A tyrosine, the only aromatic residue in the site, sits among alanines, leucines and charged side chains on a helical face of subunit B of the bacterial aspartyl/glutamyl-tRNA(Asn/Gln) amidotransferase. Every structure and outcome here is computed, with nothing measured.

The target: MRERINQAMKDAMKSGEKARVSTLRLINAAIKDRDIAARADEKGQTTGKDRADEQDILALLQKMIKQRREAADTYRQAGRIELAEKEEAEIPIIEEFLPQQMNETEMRAAVKTVMDEVGCSGLKDMGRTMGVLKERFAGQMDFGRASAMVKEELK

The starting binder, a 92-residue minibinder: RRSRSSSRSRARRRELRRQLEEADRRYFRLRDKFRELQVDFARKQIRSRPGLTPEEVEKLARRIERQRRKVERLMEAEAEEIFRLRELLERQ

A model of the two together, with the target as the first chain:
Amino acid sequence: MRERINQAMKDAMKSGEKARVSTLRLINAAIKDRDIAARADEKGQTTGKDRADEQDILALLQKMIKQRREAADTYRQAGRIELAEKEEAEIPIIEEFLPQQMNETEMRAAVKTVMDEVGCSGLKDMGRTMGVLKERFAGQMDFGRASAMVKEELK
Amino acid sequence: RRSRSSSRSRARRRELRRQLEEADRRYFRLRDKFRELQVDFARKQIRSRPGLTPEEVEKLARRIERQRRKVERLMEAEAEEIFRLRELLERQ
């Protein structure tokens, strides 16, 4: 993934796509912050890790998109359409580096399948169930919604 | 000869790239803070709070605006530093 982002930035610079270059620089800076954070624990001591892993980067990209959607929604409610459009314009560029997102139907099917596989029968199984979902579908689903779906199935 | 001179040039480029990375990170952290303040300002425009007078709402809005302008000036300073560092890298 990092190679794809770096190559995209080189290509955008050559073609003079300034807005695209700006968003790609933002993505690289955010990943670098996660790389640095991975090198130290909560007390600032070295962990021996060099980099954020693939799952961490996918979660970062999803967070960046969510922040922009929420800001854009607030701006539209306040009548600040130009600010909303600026936020929204960055989203497609970030999405280029995520796998295809699951729709509601796909997510429910995946949740039910994983619950059956782990034998999820109660809230005590929630952590294990969500762990499998996060490992298998990183970057493809909203895990807050998935957690709600698991709870619905347990009723 | 490419011995010492070439080694110093590569070391200089690595240092400039490191400084550029740090400036980018500072710039985008400031941009995130700017977004937070802009969102807060927009929210104050959407609703009045029942427990606050119009004067108190206006005072809060002015405080947020001052913070936003301060962050904006810091962003501009980092953008100038980023531009300068890129110019230096082009000349290496």
């Amino acid at each position: 993934m990092r190679e794809r982002i770096n190559q995209a930035m080189k290509d955008a610079m050559k073609s003079g796509e300034k807005a695209r270059v700006s968003t790609l620089r933002l993505i690289n800076a955010a990943i670098k912050d996660r790389d640095i954070a991975a090198r130290a624990d909560e007390k600032g001591q070295t962990t021996g890790k060099d980099r954020a892993d693939e799952q961490d980067i996918l979660a970062l990209l999803q967070k960046m998109i969510k922040q922009r959607r929420e800001a854009a929604d607030t701006y539209r409610q306040a009548g600040r359409i130009e600010l909303a459009e600026k936020e929204e314009a960055e989203i497609p560029i970030i999405e280029e580096f995520l796998p295809q997102q699951m729709n509601e139907t796909e997510m429910r099917a995946a949740v039910k399948t994983v619950m059956d596989e782990v034998g999820c029968s109660g809230l005590k199984d929630m952590g294990r169930t969500m762990g499998v979902l996060k490992e298998r579908f990183a970057g493809q689903m909203d895990f807050g919604r998935a957690s709600a779906m698991v709870k619905e199935e347990l009723k | 000869r490419r011995s010492r001179s070439s080694s110093r040039s590569r070391a200089r480029r690595r240092e400039l790239r490191r400084q550029l990375e740090e400036a980018d990170r500072r710039y985008f952290r400031l941009r995130d803070k700017f977004r937070e303040l802009q969102v807060d300002f927009a929210r104050k425009q959407i609703r009045s709070r029942p427990g606050l007078t119009p004067e108190e709402v206006e005072k809060l809005a002015r405080r947020i605006e001052r913070q936003r302008r301060k962050v904006e000036r810091l962003m501009e300073a980092e953008a100038e530093e980023i531009f300068r560092l890129r110019e230096l890298l082009e000349r290496q």

The binder's first helix runs from target R25, K32 and D33 to the tyrosine, Y75. Each round makes replacements in the template, the best design so far.

Round 1 is R29E + I82Y. Binder R29, in the first helix, forms a salt bridge with target D33, and I82, in the second, grazes target R25. The variant is far inferior by the score, with no reliable pose. Glutamate facing D33 plausibly turns attraction into repulsion, though the tyrosine may contribute.

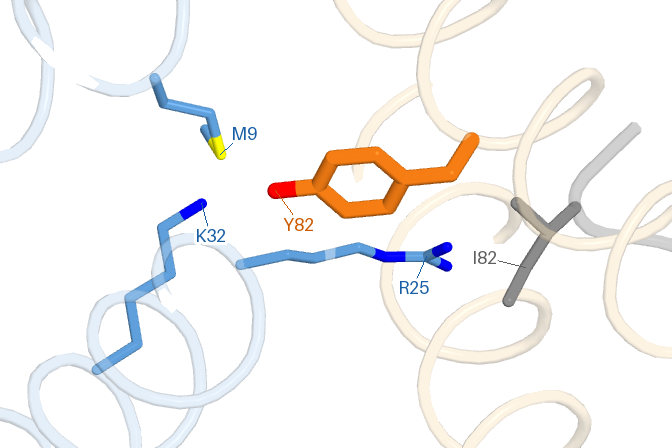
I82Y near target M9, R25 and K32, with the old side chain gray, the new one orange and target residues blue. Each close-up shows one of several predicted models, with close polar atoms joined by dashes; the text counts only contacts that most of the models share.

Round 2 combines D24M + P50G + F83D. First-helix D24 pairs with target R25, while loop residue P50 and second-helix F83 have no lasting target contact. The result is much inferior, and cannot be placed confidently. Loosening the loop or charging a hydrophobic position could unsettle the binder's fold.

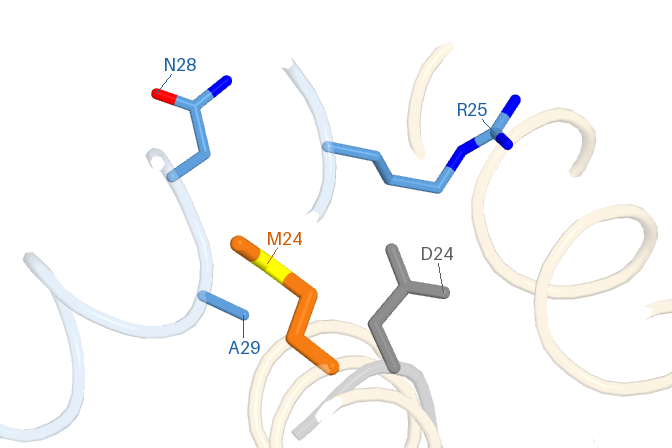
D24M with target R25, N28 and A29.

Round 3 tries R2I + F28L, both in the first helix. Binder R2 is clear of the target, and F28 rests on target L26 and A29. By the score this is far inferior. No dependable pose emerges, and the contacts do not say why.

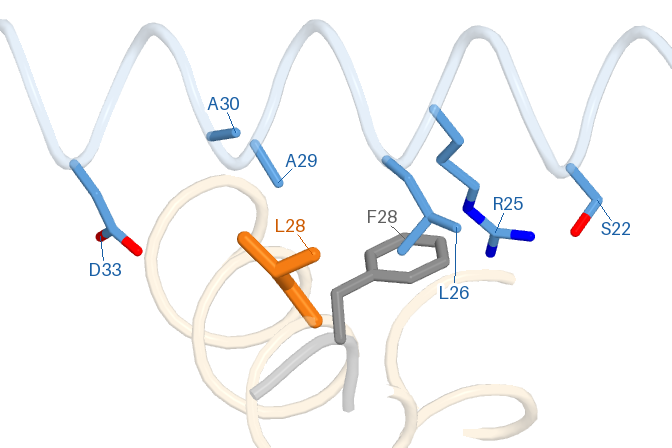
F28L with target S22, R25, L26, A29, A30 and D33.

Round 4 brings R25Q + R43K to the same helix. Binder R25 lies along target A29, K32 and I36 and bridges to D33, while R43 brushes target T74. The pair proves greatly inferior, its placement uncertain. Glutamine cannot keep the salt bridge, which seems the likelier cost.

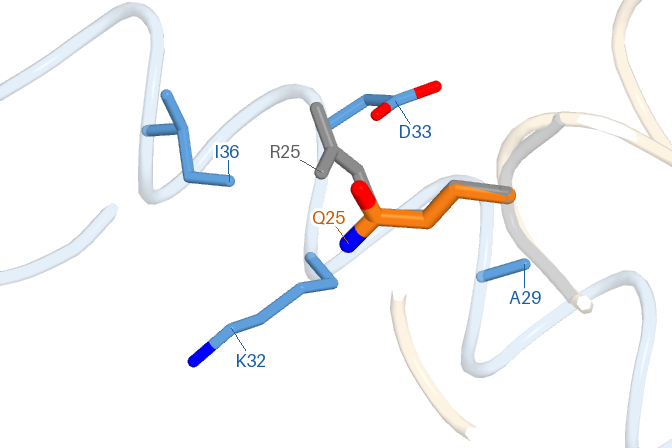
R25Q, overlaid on the earlier pose, with target A29, K32, D33 and I36.

Round 5 is R31N + R35W. These first-helix arginines pair with target E90 and E87 respectively, both close to the like charge of target R68, and R35 also leans on R68 and A71. The design comes out far inferior, without a credible pose. Losing both links to the acidic patch at once may be responsible.

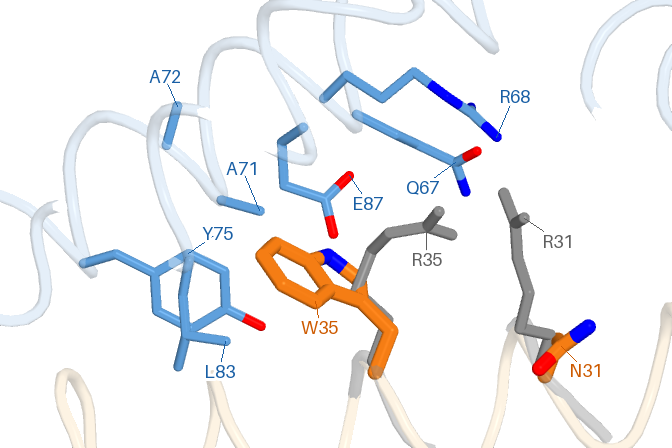
R35W and R31N, overlaid on the earlier pose, near target R68, A71, Y75 and E87.

Round 6 makes E21Y + D24E + R29G. In the template these first-helix residues form salt bridges with target K32, R25 and D33, in that order. The score rates the variant much inferior, and its docking is unresolved. Two charges disappear, and glycine probably weakens the helix too.

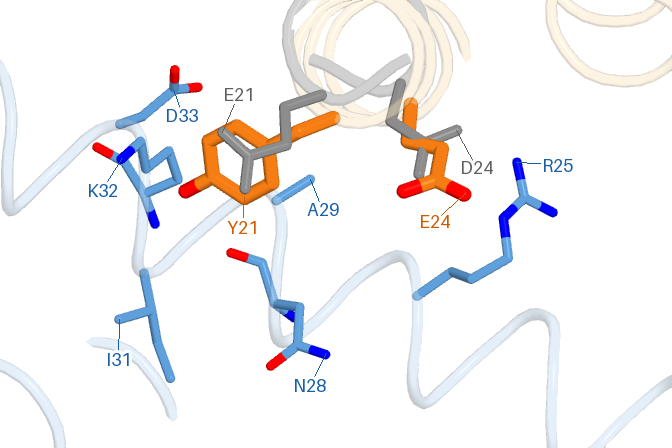
D24E and E21Y, overlaid on the earlier pose, near target R25, N28 and K32.

Round 7 joins R4H + F28L + I82E. Binder R4, early in the first helix, has no steady partner, F28 covers target L26 and A29, and I82 skims target R25. This design is superior by the score and becomes the template. L28 keeps both contacts and adds target A30, E82 settles against target R25, and binder Y27 gains a hydrogen bond to target S22. An acid beside that arginine makes chemical sense, though the credit cannot be divided. Leucine is evidently acceptable here, so round 3 may reflect R2I or the combination.

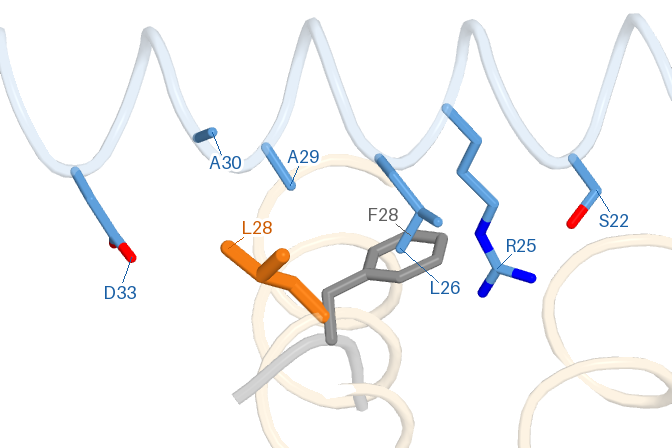
F28L beside target L26, A29 and A30.

Round 8 tests R25Q + Q38H. Binder R25 contacts target A29, K32 and D33, and Q38, further along the helix, lies on target Y75 and L83. The outcome is far inferior, with no trustworthy pose. Suspicion again falls on the lost bridge to D33, although histidine may also fit poorly.

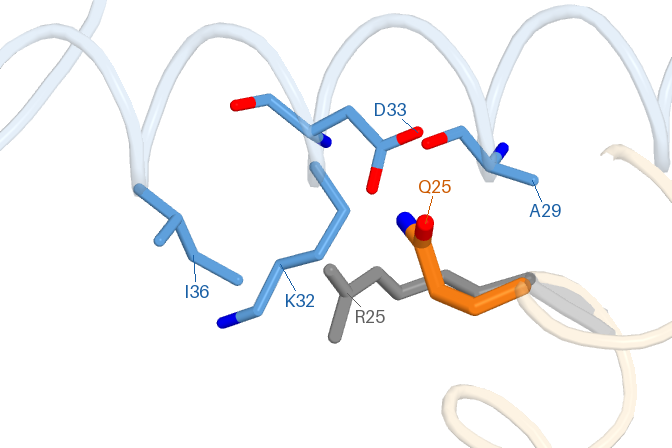
R25Q, overlaid on the earlier pose, facing target K32 and D33.

Round 9 is R25K + R35N. Binder R25 bridges to target D33, and R35 to target E87 while touching A71. Their replacement leaves a greatly inferior design that finds no clear position. Lysine keeps the charge but lacks arginine's broad hydrogen-bonding tip, which may matter, as may the shortening of residue 35.

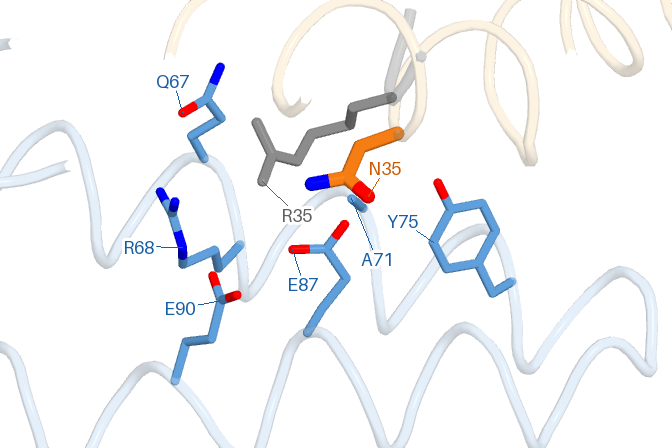
R35N, overlaid on the earlier pose, near target R68, A71 and E87.

Round 10 pairs D24M + E87A. Binder D24 holds its salt bridge to target R25, and the binder's own E87, in the second helix, has no regular target contact. The variant is superior, and both replacements carry forward. M24 lies against target N28, and binder E82 now bridges to target R25, perhaps making the aspartate dispensable. Binder R31 also gains target E87, and binder F83 meets target M13. Methionine is thus tolerated, pointing to the other replacements in round 2.

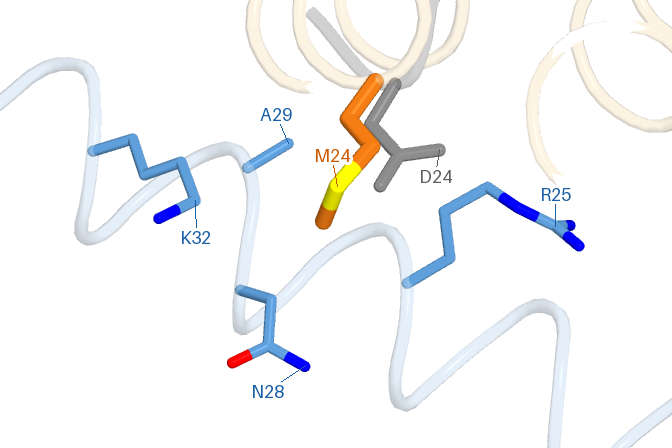
D24M beside target R25, N28, A29 and K32.

Round 11 introduces F34W + V71I, in the first and second helices respectively. Neither old residue touches the target consistently. By the score the result is superior, and it takes over as the template. W34 reaches target L83 and K86, while I71 stays out of the interface. The larger ring probably helps by covering the leucine and the lysine's hydrocarbon stem, though I71 could help internally.

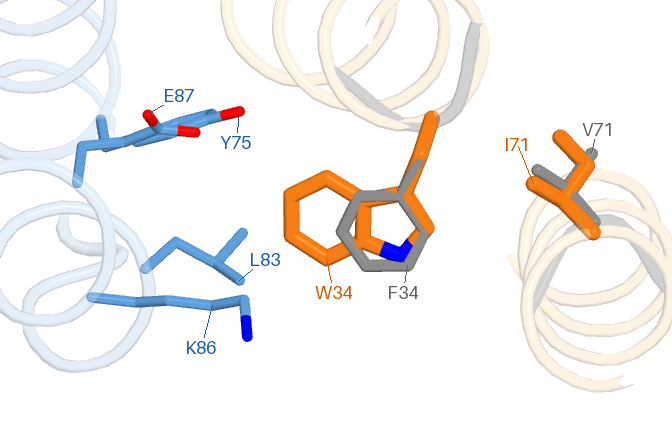
F34W and V71I, with target Y75, L83, K86 and E87.

Round 12 is Q45L + L89I. Binder Q45, late in the first helix, hydrogen-bonds to R80 in a target loop, and second-helix L89 has no stable partner. The score is essentially unchanged, so the template stays. L45 only brushes target A78 and R80, suggesting that the hydrogen bond contributes little.

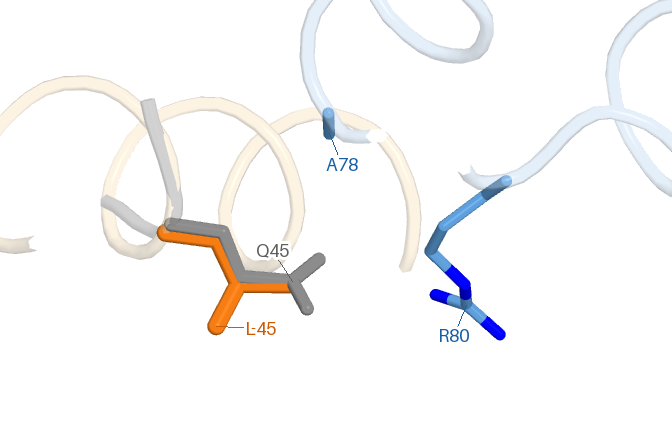
Q45L near target A78 and R80.

Round 13 applies E21W + R35H. Binder E21 pairs with target K32, while R35 hydrogen-bonds to target Q67, rests on A71 and bridges to E87. Neither superior nor inferior, the variant is set aside. W21 spreads over target N28 and K32, and H35 lightly touches Q67, A71 and Y75. Tryptophan's packing may offset the losses, but in this combination neither salt bridge appears essential.

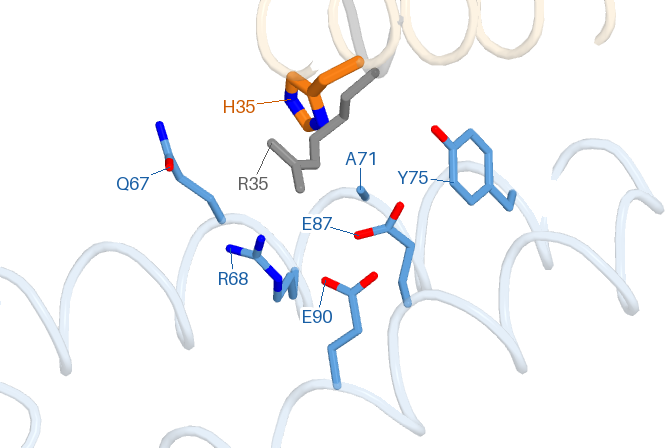
R35H near target Q67, A71, Y75 and E87.

Round 14 tries M24F + R31V. Binder M24 lies on target R25 and N28, and R31 touches target L26 while bridging to both E87 and E90. This is far inferior by the score. F24 shifts to target A29, V31 retains only L26, and binder L28 loses L26. Although binder R35 picks up E90, removing the double bridge is a likely cost, and the rigid ring may add another.

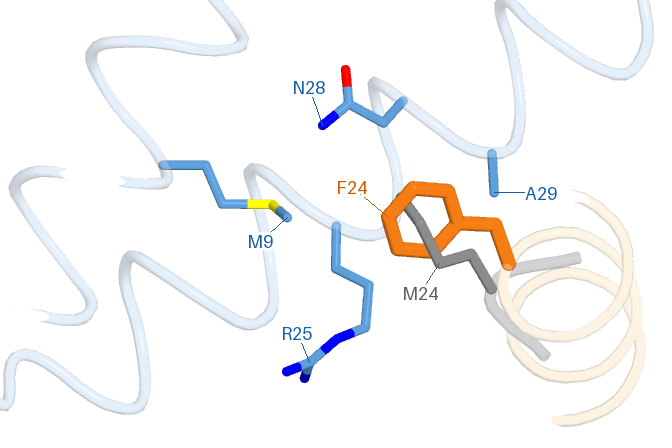
M24F with target M9, R25, N28 and A29.

Round 15 makes Q45E + E82A. Binder Q45 hydrogen-bonds to target R80, and E82 forms a salt bridge with target R25. The design is much inferior, with no convincing pose. Since position 45 accepted leucine and glutamate should suit an arginine neighbour, losing E82 is the more plausible cause.

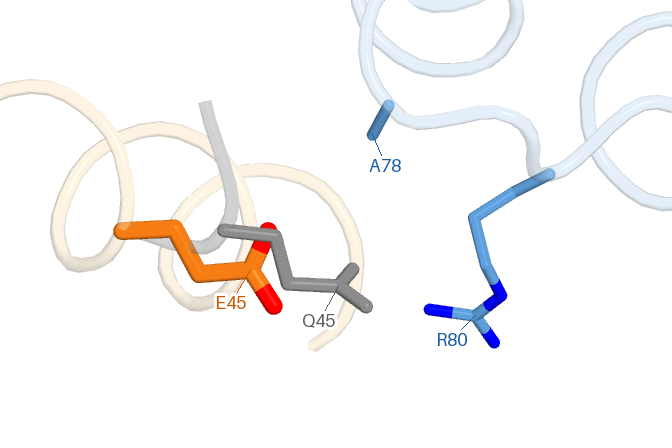
Q45E, overlaid on the earlier pose, near target A78 and R80.

Round 16 is M24N + R25N. Binder M24 contacts target R25 and N28, and binder R25 lies on target K32 and pairs with D33. The score puts the variant far below the template, and the pose is undetermined. Short, neutral asparagines probably supply neither the packing nor the charge, and they favor helices poorly.

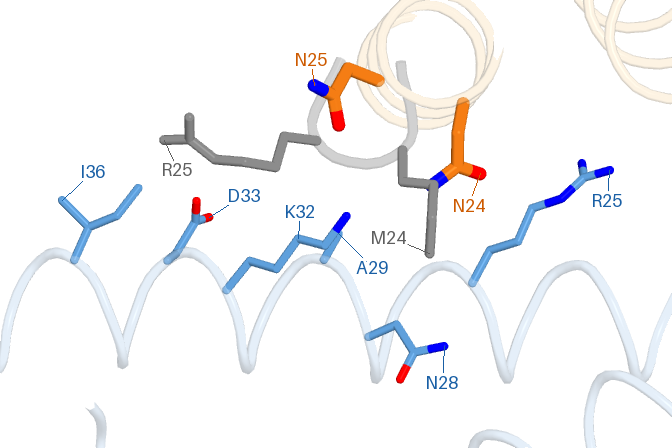
M24N and R25N near target R25, N28, K32 and D33.

The best design is the one from round 11, carrying R4H + D24M + F28L + F34W + V71I + I82E + E87A. It is far superior to the start by the score, with a confidently predicted interface.

Its sequence: RRSHSSSRSRARRRELRRQLEEAMRRYLRLRDKWRELQVDFARKQIRSRPGLTPEEVEKLARRIERQRRKIERLMEAEAEEEFRLRALLERQ

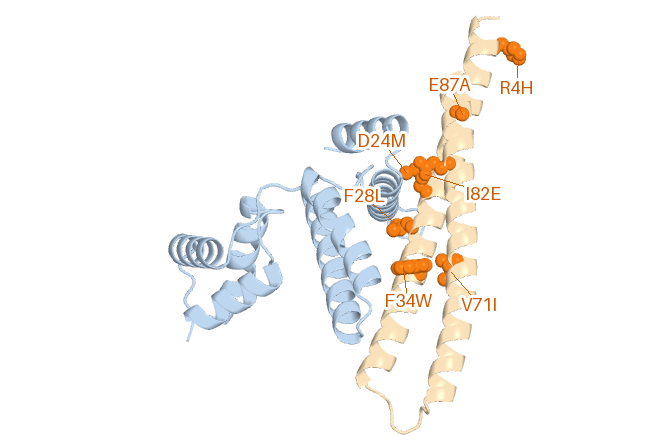
The final complex, target pale blue and binder pale orange, with side chains that differ from the start as orange spheres.

For this target, the predictions favor complementary charges interspersed with hydrophobic packing: arginine at binder position 25 for target D33, arginine at 31 for target E87 and E90, and glutamate at 82 for target R25. Every variant replacing one of these fares far worse, though always alongside another replacement.

The favored packing uses methionine at binder 24 against target R25 and N28, leucine at 28 over target L26, A29 and A30, and tryptophan at 34 on target L83 and K86. Binder Y27 hydrogen-bonds to target S22, while binder Q38, V39 and A42 surround target Y75. Binder positions 21, 35 and 45 show some latitude. The predictions argue against stripping the three main charges, putting acid or glycine at binder 29, or combining interface changes with ones likely to loosen the fold.